Minibinder variants against formamidopyrimidine-DNA glycosylase

A histidine stands on a helix of formamidopyrimidine-DNA glycosylase, a DNA repair enzyme from Lactobacillus gasseri. An alanine and an isoleucine lie about a turn away, and the surrounding site includes lysines, glutamates and several loops. The designs here are a ranked series of variants of a 94-residue minibinder against this target. Every structure and outcome comes from computational prediction, with no laboratory measurement behind it.

Target sequence: PEMPEVETVRRTLTPLVKGKTIAKINIWYPKIIVNDPAEFVKKLTNKRILKIDRYGKYLLFRFNDDLTMVSHLRMEGKYHLVSPDTPKGKHEHVEFIFTDGTALRYDDVRKFGRMHLVETGTERKTTGIRHLGPEPNTAEFNLKYFVDALSQKKKNIKNTLLDQTIVCGLGNIYVDEVLWKSKIHPLSSAKAIPADKVKNLYQNINHTIAIATKERGTTVHTYLDANGEIGGYQKMLQVYGHAGEECSSCGTILEKIKVNGRGTTFCPHCQVLYK

Starting binder sequence: MSLREVLEEVARENPRLEFVALERFRDKRSGEYFGYFIVTLEDGKKVNLYVHVNVRRSRLFMFNPDGKVLTEEELRRIPKELREAIEEYLRENR

The two are predicted to dock like this:
């Protein structure tokens, strides 16, 4: 999940759990919990979910008594509501049973997701949120900021955009897509990109995230929202997953390379290398 | 006249509209497009506006950066010439 998928999970999960009080917590795989699991259970039992917020790719479950559970899905994490009588699935790792007789389960094939309980308001000091740059489509992510941020980066532009301290919420899918839209080769040195192309890239980041969020994100592999539904943006993808097919703009065969170990699809004709 | 050309023209003719981008589905037969504008409101404030045009279904949605469709109040703040131009395009091409 990248930012559009996490926001879609937030939106679809909120009406399923808002206002519910935790009666019991089952932890089947304790490494999901960053805190001591016994303390996590003790603190959250009898707490009521007030709302779910989001920063970048992090979900923030807000509870009464100034508690916040910071949840990162990583690649495979999912939430879904069940009856607690439903047999435990192979990849279900944490269950929150509510006083109304429903249960929220967290499943994760890869077991990379994490849950970190903190005091509300301290998450920017005590969790991975402390290092996040601004989100697309916010006042903090403005063109002047982005131009200045890139002018100092000698890394290639793909890795610069994947760096959550520069702009948060983009991952492999949306970085490849925005670079294609902007006609910038993924290996371009970030500081070498001309100012007019940086402006175009900035606009395409905002554009792509807004559209992908409206379309409930992208499902290529396993992403599902809290209602178990796939995203709609996969039909919009122009390069990701299309290596060996024609570029929709110019007809040149799309290529795939590795950029710092990540599969990267681009059009060798349309996307200009700046160095 | 293509949809891109229609959007470029309406923006050129309206100083409150800046046309930024038009994107379509990879399958050109889908008839679906997403447009991106910067709109200057009457108080001089600039906001991002997104449009989703479905030619096959003759549908137009306008939405803000968080992905939510604009309310009636929000729609009244958008230059009507944009919606009118897209609706005319839809009538002529569906």
């Amino acid at each position: 999940p990248e930012m559009p998928e996490v926001e879609t999970v937030r939106r679809t999960l909120t009406p399923l759990v808002k206002g519910k009080t935790i009666a019991k917590i089952n932890i089947w795989y304790p490494k999901i919990i960053v805190n001591d699991p016994a303390e996590f259970v003790k603190k959250l039992t009898n707490k009521r979910i007030l709302k779910i917020d989001r920063y970048g790719k992090y979900l923030l479950f807000r509870f009464n008594d100034d508690l916040t559970m910071v949840s990162h899905l990583r690649m495979e994490g999912k939430y879904h509501l069940v009856s607690p009588d439903t047999p435990k699935g192979k990849h279900e790792h944490v269950e929150f049973i509510f006083t109304d007789g429903t249960a929220l389960r967290y499943d994760d094939v890869r077991k990379f997701g994490r849950m970190h309980l903190v005091e509300t308001g301290t998450e920017r000091k005590t969790t991975g949120i402390r290092h996040l740059g601004p989100e697309p489509n916010t006042a903090e992510f403005n063109l002047k900021y982005f131009v200045d941020a890139l002018s100092q980066k000698k890394k290639n532009i793909k890795n610069t955009l994947l760096d959550q301290t520069i702009v948060c919420g983009l991952g492999n899918i949306y970085v490849d897509e925005v670079l294609w839209k902007s006609k910038i080769h993924p290996l371009s040195s970030a500081k070498a990109i001309p100012a007019d192309k940086v402006k175009n890239l900035y606009q395409n980041i905002n554009h792509t995230i807004a559209i992908a969020t409206k379309e409930r994100g992208t499902t290529v592999h396993t992403y599902l929202d809290a209602n178990g539904e796939i995203g709609g943006y996969q039909k919009m993808l122009q390069v990701y997953g299309h290596a060996g097919e024609e570029c929709s703009s110019c007809g040149t065969i799309l290529e795939k390379i590795k950029v710092n170990g990540r599969g990267t699809t681009f059009c060798p004709h349309c996307q200009v290398l700046y160095k | 006249m293509s949809l891109r050309e229609v959007l470029e023209e309406v923006a050129r003719e309206n100083p409150r509209l800046e046309f930024v981008a038009l994107e379509r589905f990879r399958d050109k037969r889908s008839g679906e497009y997403f447009g991106y504008f910067i709109v200057t409101l009457e108080d001089g404030k600039k906001v991002n506006l997104y449009v989703h045009v479905n030619v096959r279904r003759s549908r137009l949605f306008m939405f803000n950066p968080d992905g939510k469709v604009l309310t009636e109040e929000e729609l009244r703040r958008i230059p009507k010439e944009l919606r009118e131009a897209i609706e005319e395009y839809l009538r002529e091409n569906r």

Design 1 changes Y to S at position 36, on the binder's second strand, and is expected to enhance affinity. The starting binder cannot be placed reliably on the target, whereas S36 rests against target H207 and hydrogen bonds to it. The tyrosine may simply be too bulky to let the strand approach the helix. This design becomes the current lead.

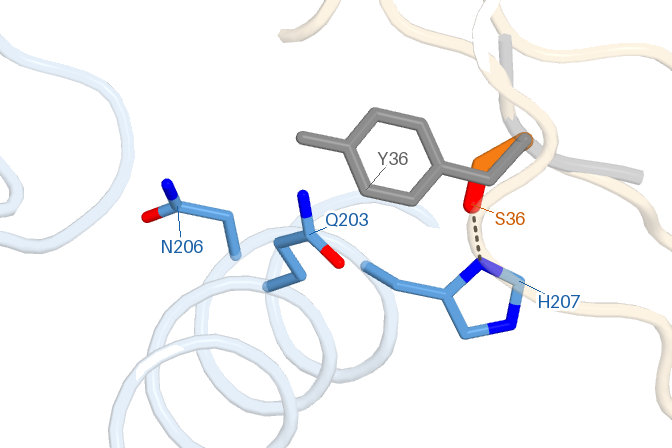
Y to S at binder position 36, with the old side chain in gray, the new one in orange, and target Q203, N206 and H207 in blue. The close-ups each come from a single predicted structure, whose polar contacts are dashed; a bond that most other predictions lack is treated as absent in the text.

Design 2, K to L at position 68, is also expected to enhance affinity. The loop lysine has no consistent partner, and the leucine only grazes target R11, so removing a positive charge near that arginine may be what helps. Binder H52 gains a hydrogen bond to target K214, while some contacts with target Q203 and N206 disappear. The mutation is kept.

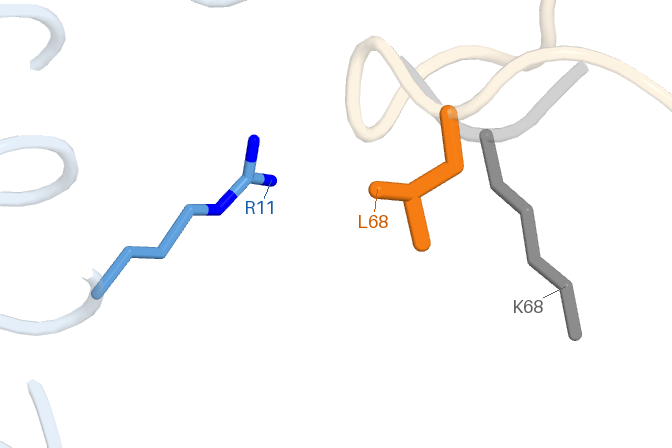
K to L at binder position 68, beside target R11.

In design 3, E to I at position 23 is expected to reduce affinity sharply. On the first strand, the glutamate forms a salt bridge with target K181, hydrogen bonds to target H207 and Y233, and lies against target M236. Isoleucine can make none of those polar bonds, and the binder's placement becomes uncertain. This version of the interface may depend on them, or may fit a beta-branched side chain poorly. E23 stays.

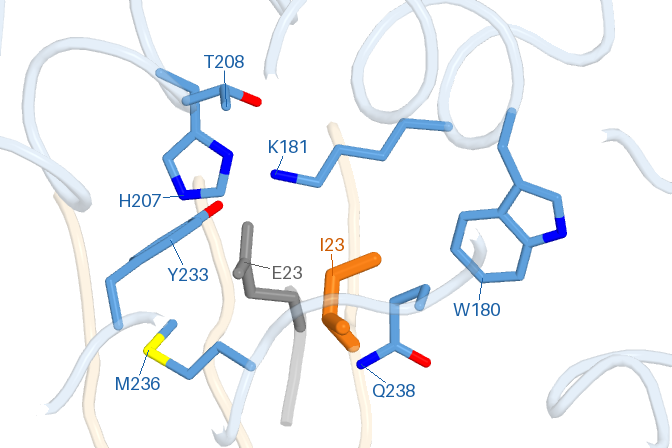
E to I at binder position 23, with target residues including K181, H207, Y233 and M236.

Design 4 changes A to Y at position 21, and a large reduction in affinity is expected. The alanine, also on the first strand, sits directly against target H207. With tyrosine there is no dependable bound arrangement, plausibly because a ring cannot fit where a methyl group meets the helix. The current lead keeps A21.

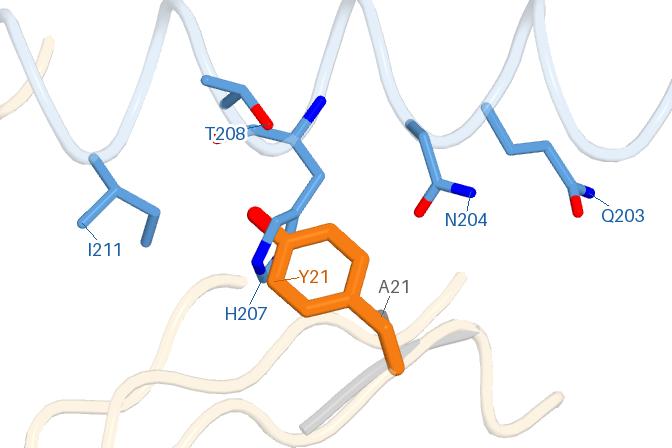
A to Y at binder position 21, overlaid on the earlier design's pose, near target Q203, N204, H207, T208 and I211.

N to G at position 64 gives design 5, which is expected to enhance affinity. The loop asparagine makes no lasting contact, and the glycine only brushes target A210. Binder E23 leaves target M236, and binder Y50 loses a hydrogen bond to target N137. These contacts do not explain the gain, although glycine may let the loop turn more easily. G64 is carried forward.

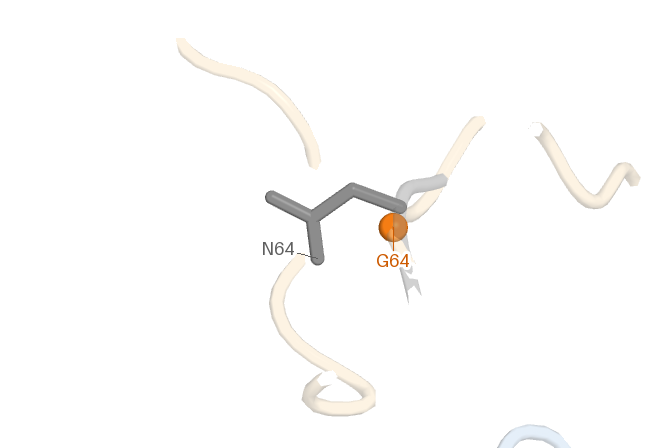
N to G at binder position 64, with no target residue near enough to be drawn.

Design 6 changes F to A at position 25, with an expected enhancement of affinity. The phenylalanine presses from a loop onto target K235 and M236, while the alanine only skims these and Q238. Elsewhere, binder E32 gains a salt bridge with target K235, and binder Y50 meets target I211. Removing the ring may let neighbouring parts of the binder settle closer. This is now the current lead.

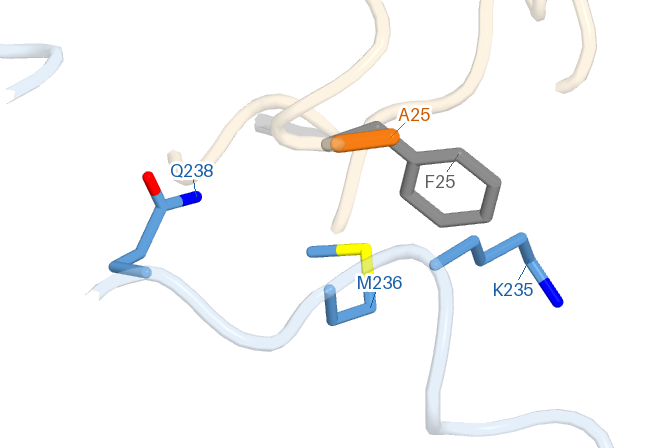
F to A at binder position 25, beside target K235, M236 and Q238.

Design 7, E to L at position 23, leaves expected affinity about the same. Leucine gives up the salt bridge with target K181 but still lies against that lysine and reaches target M236 and Q238, as binder R26 loses its packing with Q238. Nonpolar contact may offset the lost charge pair. The contrast with isoleucine could reflect side-chain shape or the mutations adopted in between. E23 is retained.

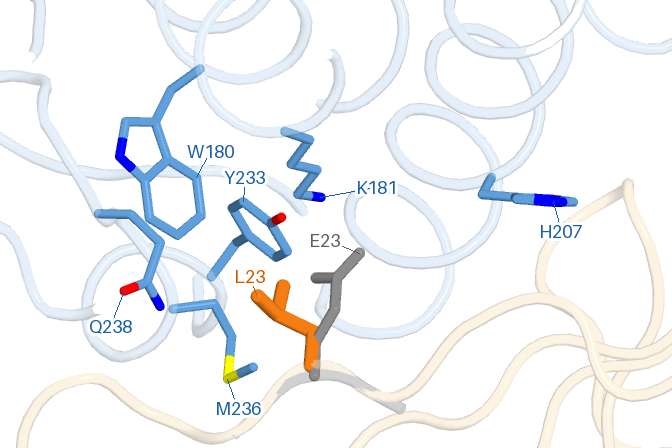
E to L at binder position 23, with target residues including K181, M236 and Q238.

In design 8, Y to S at position 50 is expected to reduce affinity. From the third strand, the tyrosine covers target H207, A210 and I211, whereas serine scarcely reaches A210. Binder V20 and A21 gain contacts with the helix, but the salt bridge from binder E32 to target K235 is lost. Uncovering the largely nonpolar patch is a likely cost, and Y50 stays.

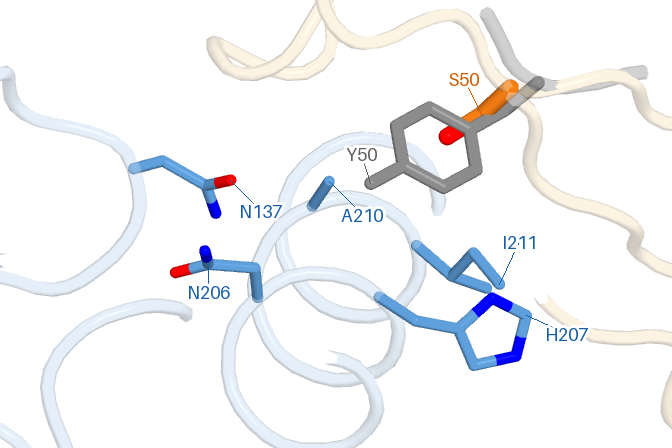
Y to S at binder position 50, facing target N137, N206, H207, A210 and I211.

Design 9 changes G to Y at position 67 and is expected to reduce affinity greatly. The loop glycine makes only glancing contact with target R11, A210, T213 and K214, and the tyrosine lies firmly against R11, A210 and T213. However, binder E32 loses its salt bridge with target K235, and binder H52 its hydrogen bond to target E215. Despite some new contacts elsewhere, the ring may wedge the binder out of position or strain the loop. G67 remains.

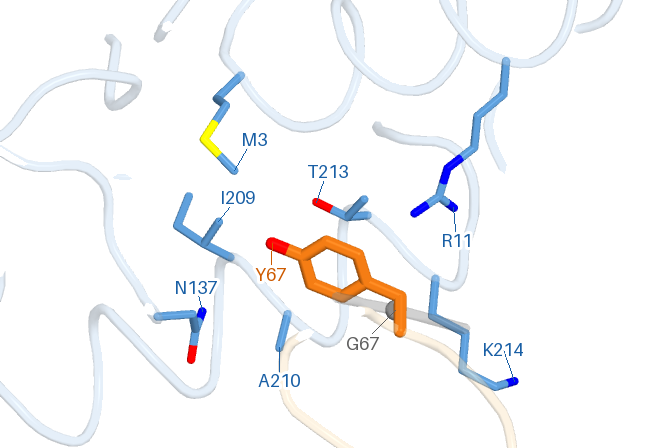
G to Y at binder position 67, with target residues including R11, A210, T213 and K214.

With P to N at position 65, design 10 is expected to have reduced affinity. Both residues rest on target N137, so the local contact does not explain the difference. Binder H52 loses its hydrogen bond to target E215, while binder E23 gains one to target Y233. Proline restricts the backbone and may hold this loop in a useful shape. The mutation is dropped.

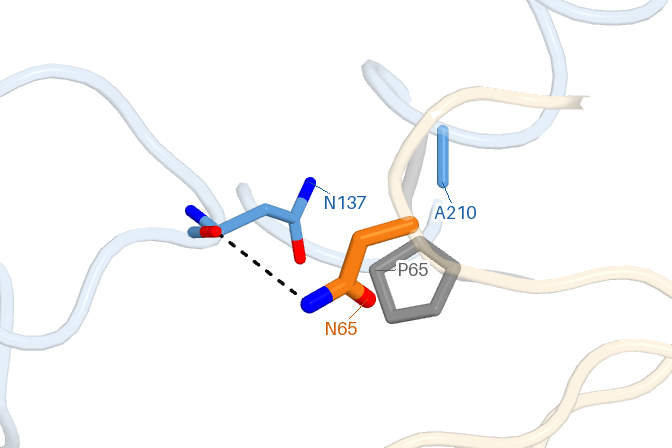
P to N at binder position 65, beside target N137 and A210.

Design 11 changes S to A at position 36, with essentially no change in expected affinity. In the current lead the serine simply sits against target H207, and alanine does likewise. This suggests that small size matters more here than the hydroxyl group. S36 is retained.

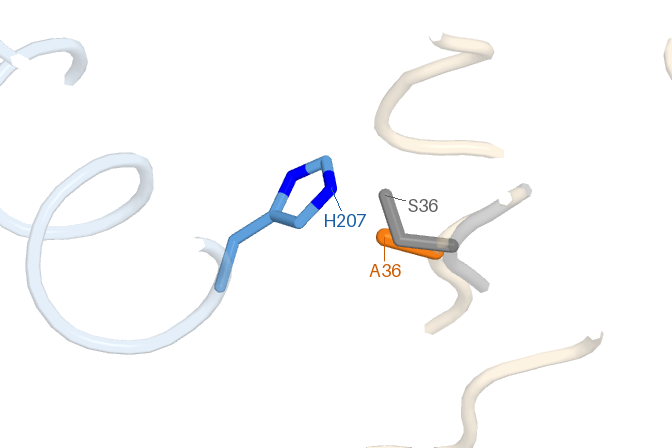
S to A at binder position 36, facing target H207.

Design 12 combines E to D at position 32 with F to E at position 61, and the pair is expected to enhance affinity. On the second strand, E32 forms a salt bridge with target K235 but sits near the negative charge of target E215. The shorter aspartate still touches K235, without the bridge or the close like charge. On the fourth strand, E61 replaces the phenylalanine's packing against target K214 with a salt bridge. Binder A25 also settles onto target K235. Better charge matching is a plausible cause, though neither mutation can be credited alone. Both enter the current lead.

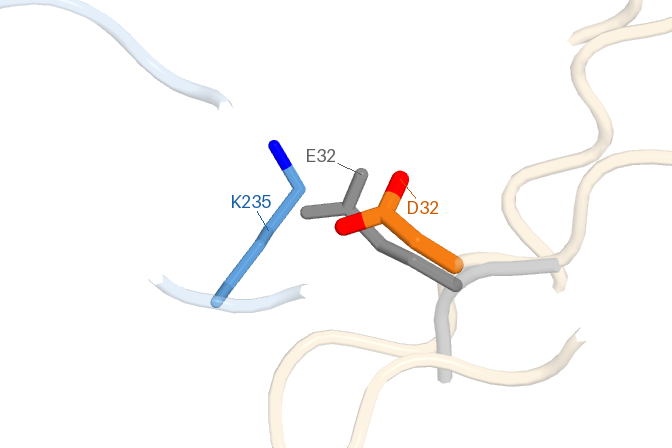
E to D at binder position 32, beside target K235.

For design 13, R to Y at position 26, expected affinity holds roughly level. The arginine stretches along target L237, Q238 and H242, hydrogen bonds to the backbone of Q238 and E246, and forms a salt bridge with E245. Tyrosine still contacts Q238 and H242 and hydrogen bonds to E245. Both keep a backbone hydrogen bond with target K235, so enough of the loop's hold seems to survive. R26 stays.

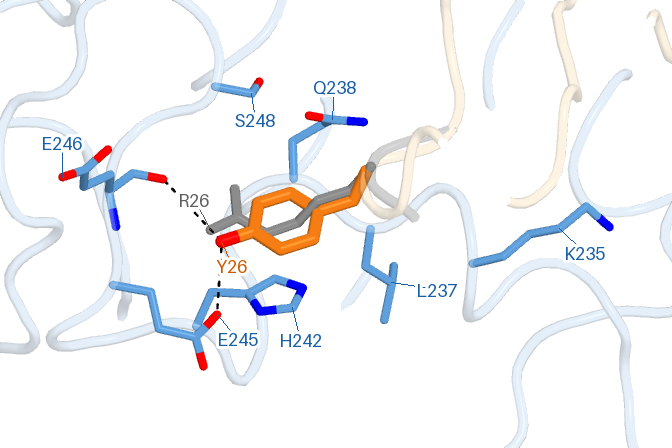
R to Y at binder position 26, with target residues including K235, Q238, H242 and E245.

Design 14 changes E to W at position 23 and is expected to leave affinity much as it is. The tryptophan loses the salt bridge with target K181 but spreads across target K181, H207 and I211. As with leucine, added surface contact appears to compensate for the missing charge. The current lead keeps its glutamate.

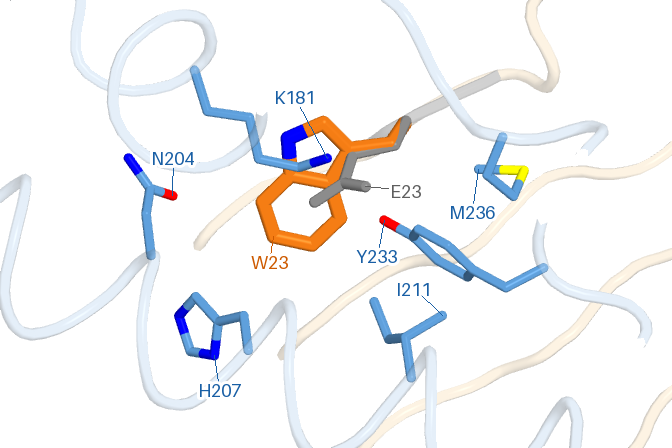
E to W at binder position 23, with target residues including K181, H207 and I211.

In design 15, R to F at position 24 makes no appreciable difference to expected affinity. This first-strand residue hydrogen bonds to target Q238 through its backbone, which probably explains why the side chain can be exchanged. Binder R26 and H52 lose some packing at no evident cost. R24 remains.

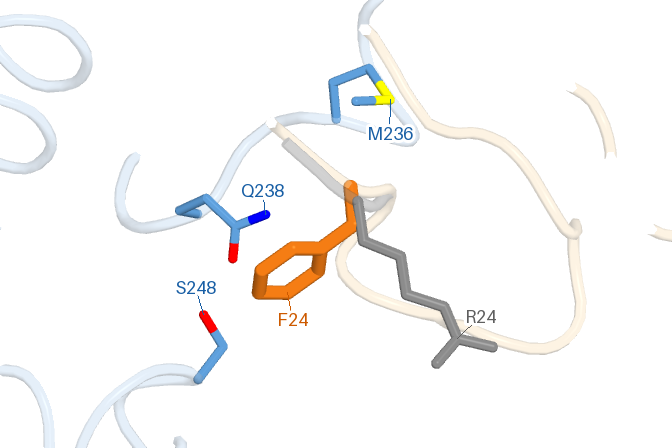
R to F at binder position 24, near target M236, Q238 and S248.

Design 16, Y to F at position 50, is expected to bind about as well as the current lead. The tyrosine hydrogen bonds to target H207 and covers H207, A210 and I211, while phenylalanine retains only A210. Binder A21 and E23 take up contacts with H207, which may compensate. Set beside the serine variant, this suggests that the ring matters more than its hydroxyl. Y50 is retained.

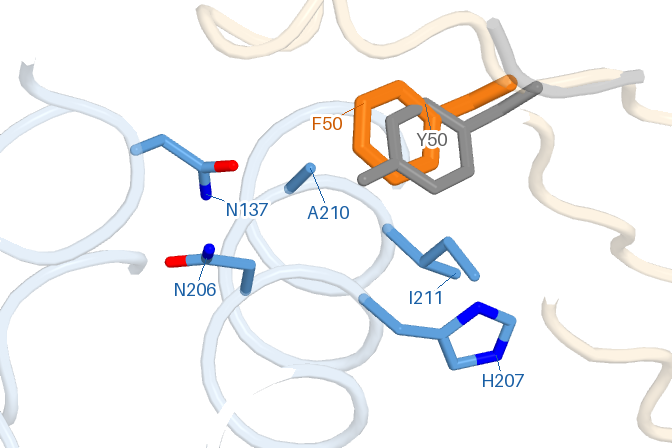
Y to F at binder position 50, facing target N137, N206, H207, A210 and I211.

Design 17 changes F to R at position 63, and affinity is expected to be reduced. The fourth-strand phenylalanine lies on target I211 and K214, but arginine hardly meets K214, and binder Y50 loses its hold on target H207. The likely costs are lost nonpolar contact and a positive charge placed beside a lysine. F63 stays.

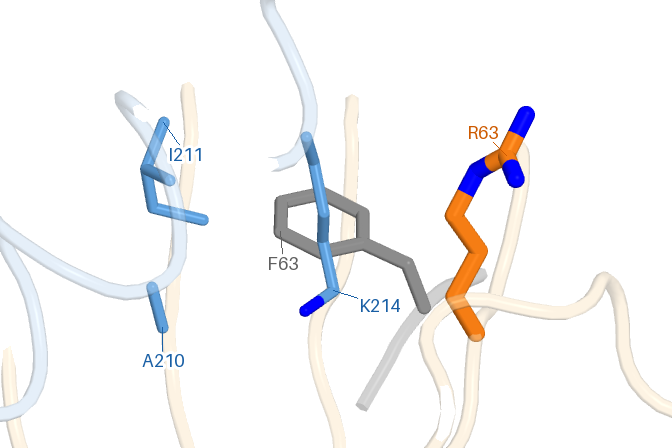
F to R at binder position 63, near target A210, I211 and K214.

Design 12 is the best of the series, with far higher predicted affinity than the start and a confidently modelled interface. It differs from the start in carrying A25, D32, S36, E61, G64 and L68.

Final binder sequence: MSLREVLEEVARENPRLEFVALERARDKRSGDYFGSFIVTLEDGKKVNLYVHVNVRRSRLEMFGPDGLVLTEEELRRIPKELREAIEEYLRENR

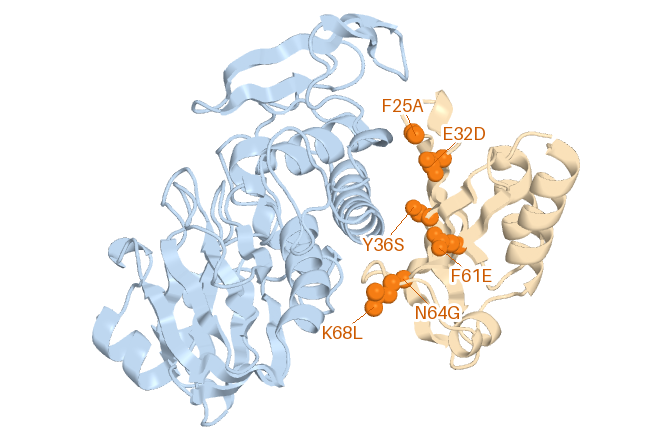
The whole final complex, with the target in pale blue, the binder in pale orange, and side chains that differ from the start as orange spheres.

The predictions favor a binder whose strands lie close against the target helix bearing H207, A210, I211 and K214. That means small side chains facing H207, with alanine at binder position 21 and serine or alanine at 36. Aromatic rings at 50 and 63 cover the nonpolar patch, joined by binder F34, which is not varied here. Around this core, binder H52 and E61 meet target K214, and E61 is favored in combination with D32.

At one edge, binder positions 24 and 26 hold target Q238 and K235 through backbone hydrogen bonds and tolerate the aromatic replacements tried, while 25 does better small. Position 23, facing target K181, accepts glutamate, leucine or tryptophan in the later designs. The binder loop near target N137 and R11 is favored with G64, P65, G67 and L68. The predictions argue against tyrosine at 21, 36 or 67, serine at 50, asparagine in place of P65, positive charge at 63 or 68 and, in the one setting tried, isoleucine at 23.